Student: How can a small helical protein grip a site that mixes aromatic rings with charged side chains? The target is a glutaredoxin domain-containing protein, and every change is made in an 87-residue minibinder.

Target: MSSSQAMMRVQQLISSAFVVVFSKSWCPFCDRVKHIFRTLGVSIKVVELNEEKDGSAMQTALYELTRQRTVPNVFINGQHLGGCDQVMELERKGALKKLLEPVLTA

Starting binder: ENEEDYYYFSPEKMLKYYAMEIKEYLKNEEADKELEEILEKLKNNPDKYKEVFKEINRVYDKYSEEVEEEPSEDLLYALKYLKKILQ

Here is the predicted structure of the unmutated complex.
Amino acid sequence: MSSSQAMMRVQQLISSAFVVVFSKSWCPFCDRVKHIFRTLGVSIKVVELNEEKDGSAMQTALYELTRQRTVPNVFINGQHLGGCDQVMELERKGALKKLLEPVLTA
Amino acid sequence: ENEEDYYYFSPEKMLKYYAMEIKEYLKNEEADKELEEILEKLKNNPDKYKEVFKEINRVYDKYSEEVEEEPSEDLLYALKYLKKILQ
């Protein structure tokens, strides 16, 4: 897959849901992040890069967009949030629920 | 600290994750077979964590010389995490 095609696919996925998590299905950090969102009652769009035919090219595109090379790579409302450390810190502070208010209590 | 963090980031889970990242990096069937044999030693045996970590690192060292690409940040993060918890 070309780098432009991977970039387009990633950008389409980022906009496809309020919360999008780029993940690998065997990654414990990804599992922790999925659990955090699901415990808050939020639906998430999960993209398992290890199950995508072009997952490596997509991970390169994510780096070009965000400067983050790792999974989980989390987007809320089309905006890059970060990885596992960032999600856990926001949850610990209670700030994650505030970011998610548009989809929790609408 | 947090019991949920312990559940998700146990040495066993992190060793399995590290091995998976190495498999993706090396792309080598012989290395995959060696890693699977090493991981079988974990079977609910926490006394084996440090030994398994050392053995996984030996497989990495044995096969990584042929790989032109740099290891992923996911792989390097797993290594750093395991060094911290298995010292």

Tutor: It has to cover nonpolar surface while finding partners for the polar groups it takes out of water. Every structure and binding outcome here is computed, not measured. We compare each mutant with the parent sequence, the best design so far.

Student: The binder's Tyr17, in helix 2, lies against the target's Trp26, Cys27, Pro28 and Phe29. Suppose I claim that Y17F binds better than the parent sequence. Do you agree?

Tutor: I disagree; predicted binding is about equal, so the change is not kept. Phenylalanine touches the same residues, suggesting that the ring does the work without its hydroxyl. The binder's Glu21 also gains a hydrogen bond to target Trp26.

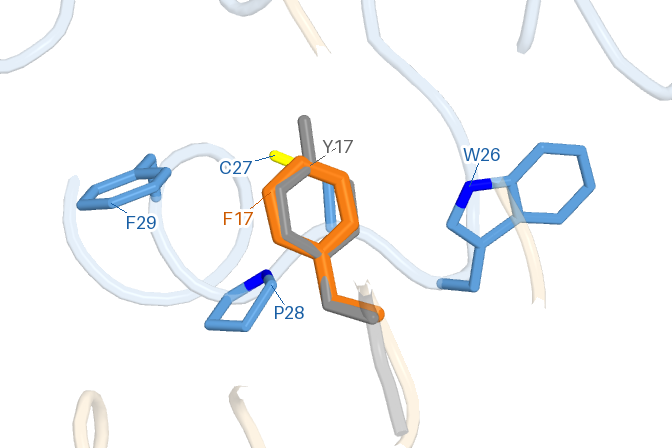
Y17F is shown with the old side chain gray, the new one orange, and target Trp26, Cys27, Pro28 and Phe29 blue. Only one of the repeated predictions is pictured each time, with dashes for its possible hydrogen bonds; some don't hold up in repeat predictions, and the text doesn't count them.

Student: In helix 1, binder Tyr8 touches target Asp31, Arg32 and His35, hydrogen-bonding to the histidine. In helix 2, Glu24 forms a salt bridge with target Lys24 and touches Trp26. Do Y8F and E24W together make the binder less effective?

Tutor: No, it is predicted to be more effective, and this mutant becomes the parent sequence. Phe8 keeps its neighbours without the hydrogen bond. Trp24 trades the salt bridge for contact with target Lys24, Trp26 and Ser56. Its broad ring may bury more surface, though this pair cannot tell us which change helps.

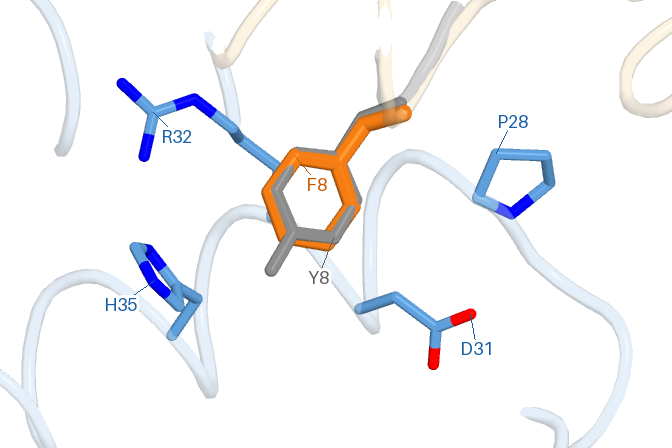
Y8F is shown beside target Asp31, Arg32 and His35.

Student: Also in helix 1, Asp5 pairs with target Arg32, and Phe9 rests against target Pro28, Phe29 and Arg32. True or false: D5V with F9V makes a weaker binder.

Tutor: True, modelled binding weakens, and both are dropped. Val5 has no lasting contact, and Val9 reaches only Pro28 and Phe29. Binder Glu4 also loses its bridge to Arg32, while Phe8 leaves target Asp31 and His35. Removing a charge and a ring together seems to loosen this helix.

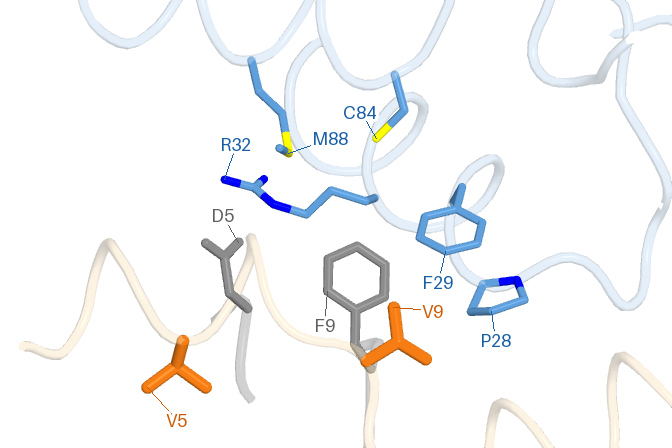
F9V and D5V are shown with target Pro28, Phe29 and Arg32.

Student: Binder Asp74, in helix 5, forms a salt bridge with target Lys24, touches Thr70, and hydrogen-bonds to Gln59 and the Val71 backbone. How does affinity change with D74T plus F9R, which replaces the ring against target Pro28, Phe29 and Arg32?

Tutor: Predicted affinity falls sharply, so the parent sequence stays. No reliable bound arrangement emerges, leaving the new contacts unknown. Arginine might be repelled by Arg32, and threonine cannot supply aspartate's charge, but either change could be responsible.

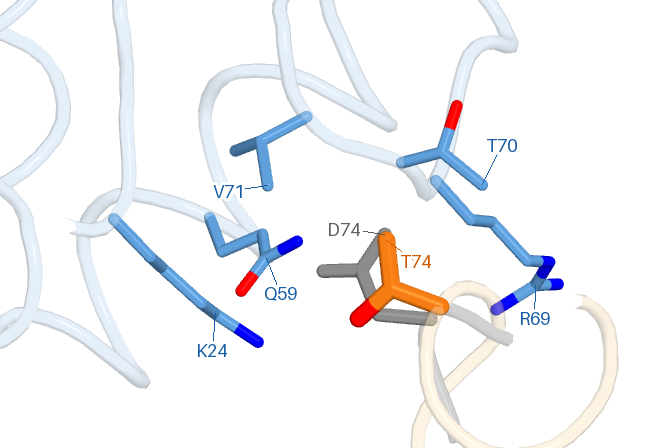
D74T is laid onto the earlier design's pose, near target Lys24, Gln59, Thr70 and Val71.

Student: Binder Glu4, in helix 1, makes a salt bridge with target Arg32. After E4L, how well does it bind?

Tutor: Less well than before, by prediction, so glutamate stays. Leucine finds no steady partner. Binder Phe8 loses target Asp31 and His35, and binder Met14 loses target Pro28, which binder Lys13 now touches. The bridge may have helped position helix 1.

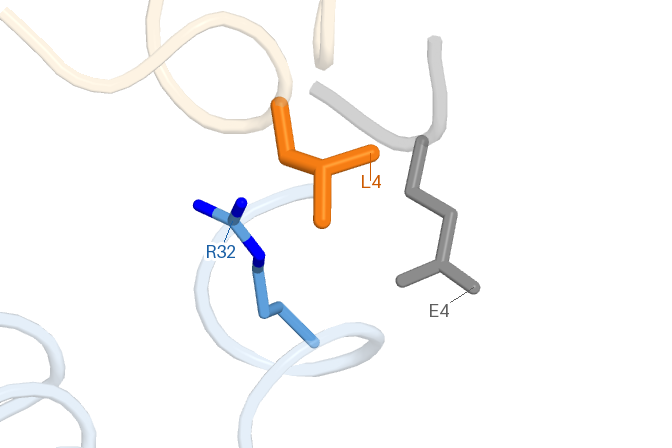
E4L is shown near target Arg32, with the old binder laid onto the new pose.

Student: Binder Tyr17 still covers the target from Trp26 to Phe29. In the current parent sequence, does Y17F raise, lower or preserve binding?

Tutor: It raises predicted binding and is carried forward. Phe17 touches the same residues, while binder Glu21 stops resting against Trp26. These contacts don't explain the gain. The same change is neutral in the starting binder, so its value appears to depend on the surrounding sequence.

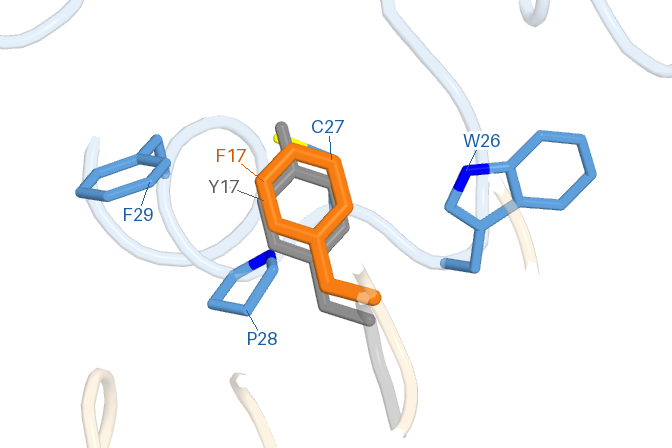
Y17F is shown against target Trp26, Cys27, Pro28 and Phe29.

Student: Now Phe17 occupies that patch. My claim is that F17K binds better than the parent sequence. Agree or disagree?

Tutor: Disagree; it is predicted to bind far worse and is discarded. Lysine reaches the same residues, but probably places a charge in nonpolar surroundings. Binder Glu4 and Asp5 lose their bridges to target Arg32, and Phe8 loses target Asp31, although Glu21 again leans on target Trp26.

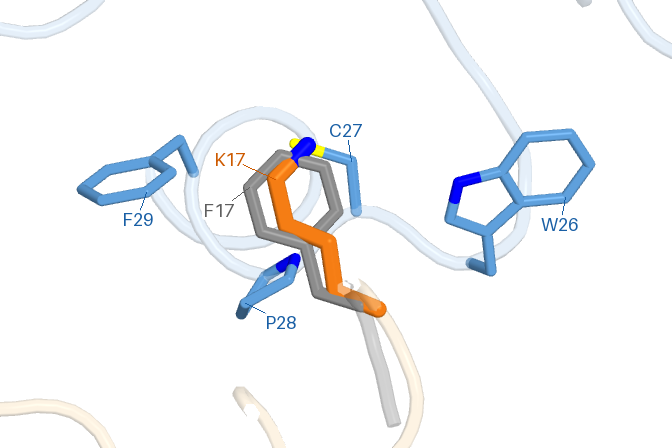
F17K is shown against target Trp26, Cys27, Pro28 and Phe29.

Student: Binder Glu3, in helix 1, has no stable target contact, while Trp24 now lies against target Trp26, Gly55 and Ser56. Do E3Q and W24E render the binder less effective?

Tutor: Yes, far less effective in the prediction, and neither is kept. Gln3 also lacks a partner. Glu24 bridges to target Lys24 and touches Trp26 but misses Gly55 and Ser56, and binder Glu21 stops lying against Lys24. Lost ring coverage is a plausible cause, though E3Q may contribute.

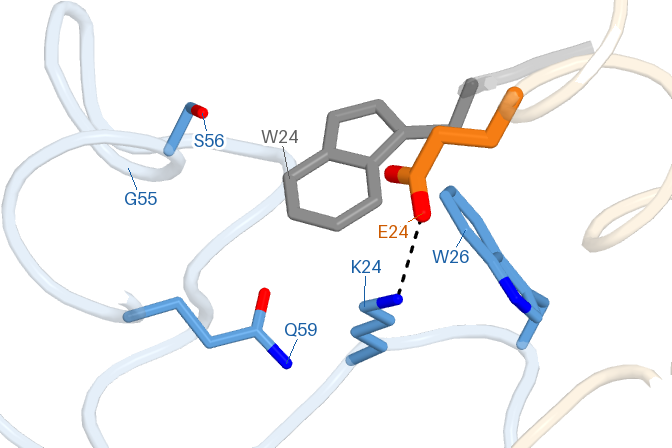
W24E is shown with target Lys24, Trp26, Gly55 and Ser56.

Student: In helix 5, Glu73 touches target Arg69, and Tyr77 touches target Phe29. True or false: E73D with Y77R weakens binding.

Tutor: False; computed binding barely shifts, and the parent sequence stays. Asp73 adds a salt bridge to Arg69, and Arg77 still meets Phe29. Arginine's flat end may stand in for a ring, or a gain and a loss may cancel.

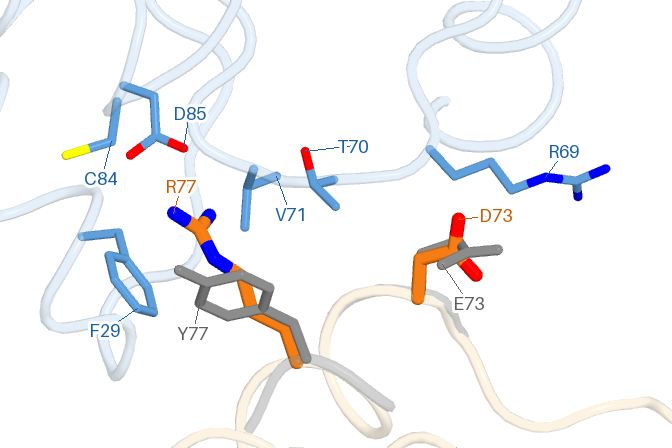
Y77R and E73D are shown with target Phe29 and Arg69.

Student: How does W24E alone change affinity, replacing the ring against target Trp26, Gly55 and Ser56?

Tutor: It lowers predicted affinity, so tryptophan stays. Glutamate keeps Trp26 and bridges to target Lys24, but gives up Gly55 and Ser56. This isolates binder position 24 and suggests that broad coverage is worth more there than a charge pair.

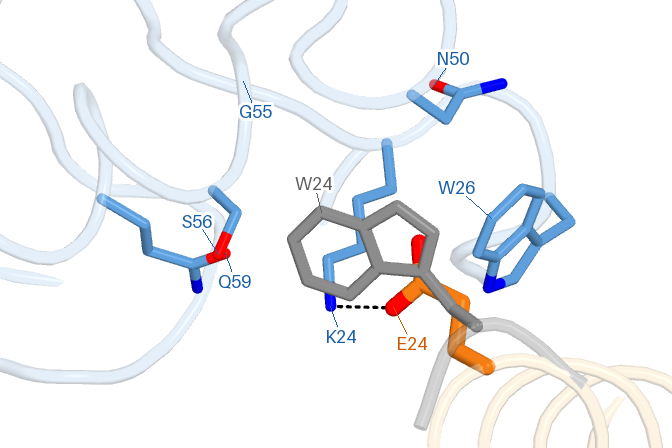
W24E is shown among target Lys24, Trp26, Gly55 and Ser56.

Student: Binder Phe17 covers target Trp26 through Phe29. One helical turn away, Glu21 lies against target Lys24, pairs with its charge and hydrogen-bonds to Trp26. After F17E and E21D, how well does the mutant bind?

Tutor: Much less well, according to the prediction, so both are dropped. Its placement is too uncertain to read contacts from. Glutamate probably suits the nonpolar patch poorly, and the shorter aspartate may miss its partners, but their effects cannot be separated.

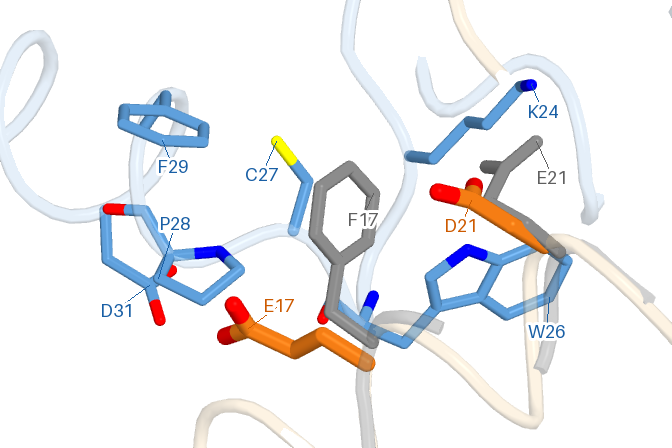
F17E and E21D are laid onto the earlier design's pose, beside target Lys24, Trp26, Cys27, Pro28 and Phe29.

Student: Binder Asp61, in helix 4, makes no lasting target contact, and Trp24 covers target Trp26, Gly55 and Ser56. Does W24E with D61K raise, lower or preserve binding?

Tutor: It lowers modelled binding, and neither change is adopted. Lys61 finds no steady partner either. Glu24 again touches Trp26 and bridges to target Lys24, while binder Glu21 no longer rests against that lysine. The result resembles W24E alone, so the missing ring probably accounts for it.

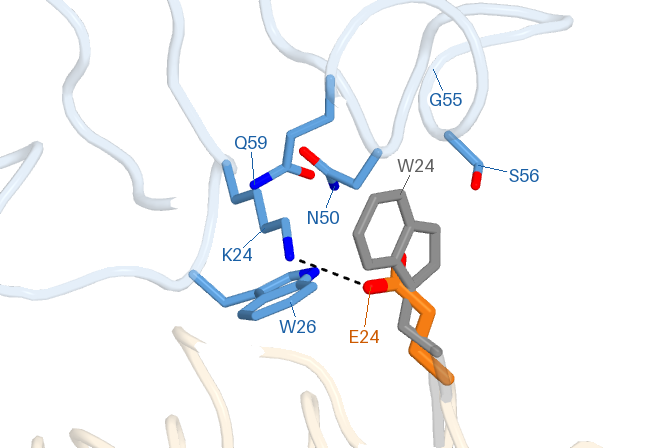
W24E is shown near target Lys24, Trp26, Gly55 and Ser56.

Student: Binder Tyr81, in helix 5, touches target Phe29. Would you agree that Y81F binds better than the parent sequence?

Tutor: No, predicted binding is about equal, and tyrosine stays. Phe81 keeps the contact, so the hydroxyl seems to matter little.

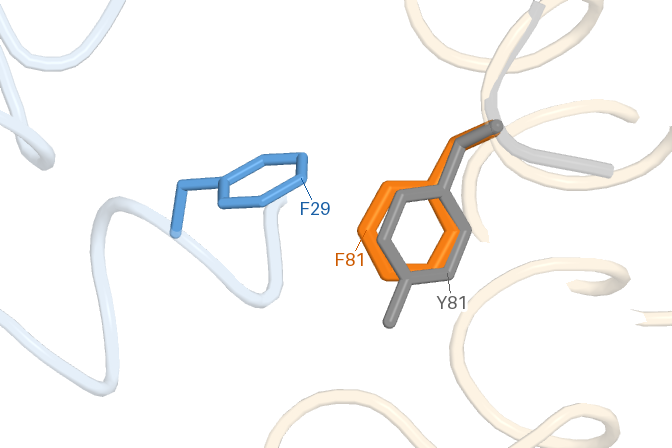
Y81F is shown beside target Phe29.

Student: Binder Tyr77 also rests against target Phe29. Does Y77K make the binder less effective?

Tutor: Yes, it is expected to be less effective and is set aside. Lys77 still touches Phe29, but a flexible chain probably matches that ring less well than a flat group. Charge alone may not explain it, since arginine is tolerated here alongside E73D.

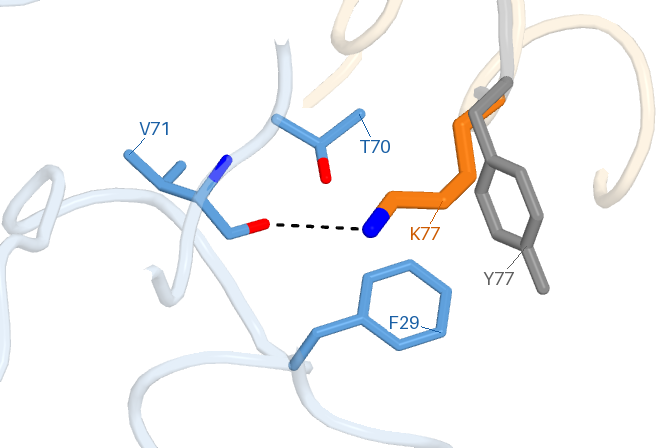
Y77K is shown with target Phe29, Thr70 and Val71.

Student: Back to binder Glu4 and its salt bridge with target Arg32. True or false: E4Y makes a weaker binder.

Tutor: False; predicted binding hardly moves, and the parent sequence stands. Tyr4 lies against target Arg32 and His35. That contact may repay the lost bridge, whereas leucine offers no replacement.

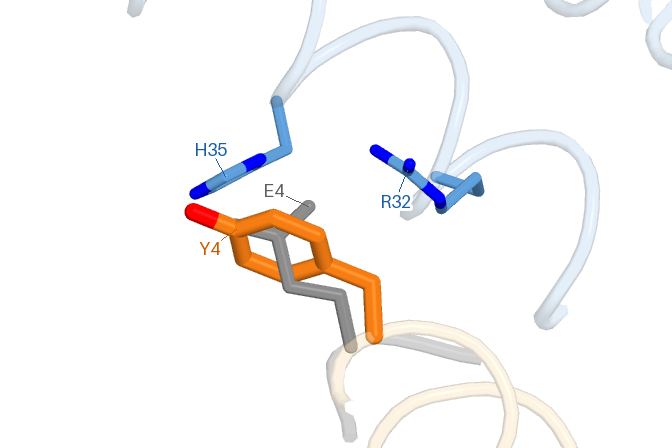
E4Y is shown beside target Arg32 and His35.

Student: Binder Asp74 engages target Lys24, Gln59, Thr70 and the Val71 backbone, while Tyr77 meets target Phe29. How do D74K and Y77K change affinity?

Tutor: They greatly lower predicted affinity and are rejected. Lys74 touches Phe29 and Thr70 but loses the salt bridge and hydrogen bonds, and Lys77 turns to pair with target Asp85. Binder Glu21 and Glu73 stop resting against target Lys24 and Arg69, respectively. The fall exceeds that of Y77K alone, suggesting that reversing the charge at 74 adds harm.

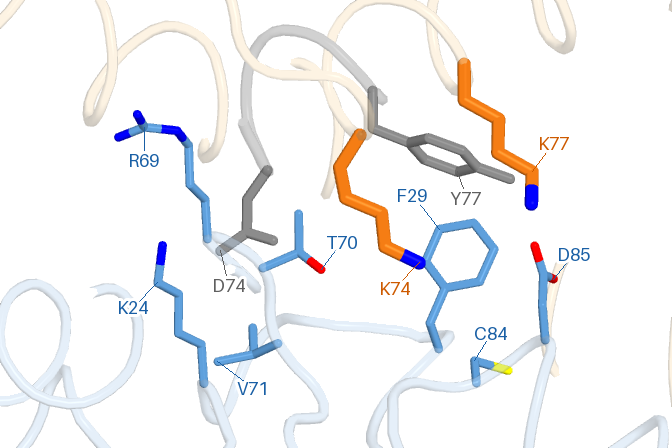
D74K and Y77K are shown with target Lys24, Phe29, Thr70, Val71 and Asp85.

Student: Which design comes out best overall?

Tutor: The one carrying Y8F, Y17F and E24W, which is predicted to bind better than the starting binder.

Its sequence is: ENEEDYYFFSPEKMLKFYAMEIKWYLKNEEADKELEEILEKLKNNPDKYKEVFKEINRVYDKYSEEVEEEPSEDLLYALKYLKKILQ

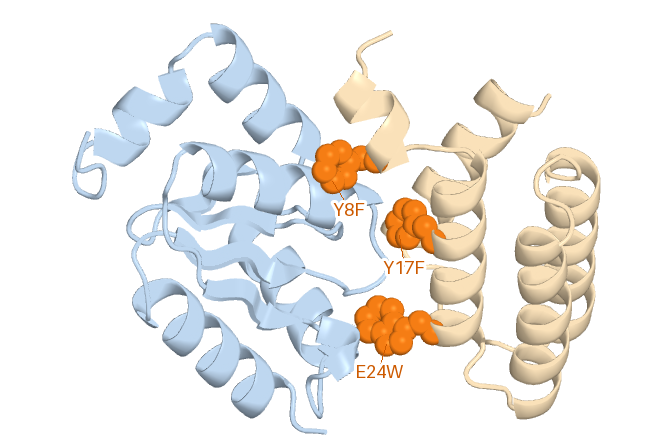
The whole final complex shows the target in pale blue and the binder in pale orange, with side chains that differ from the start as orange spheres.

Student: So what does this target want from a binder?

Tutor: The predictions favor nonpolar cover over the target's Trp26 to Phe29 stretch. The clearest preferences are phenylalanine at binder position 17 and tryptophan at 24, which extends to target Gly55 and Ser56. Binder Phe9, Met14, Met20, Tyr77 and Tyr81 complete that cover, though the methionines are untested.

Around it, the favored design places acids opposite the target's positive charges: Glu21 and Asp74 at target Lys24, with Asp74 also hydrogen-bonding to Gln59 and the Val71 backbone, and Glu4 and Asp5 at target Arg32. Tyrosine serves about as well at 4, and Phe8 lies against target His35. Evidence for binder positions 5, 8, 9, 21 and 74 comes only from combined changes.

The predictions argue against a charge at 17, glutamate at 24, leucine at 4, lysine at 77, and the tested combinations that remove Phe9 or Asp74. They also suggest that a new salt bridge need not repay the loss of a well-placed ring.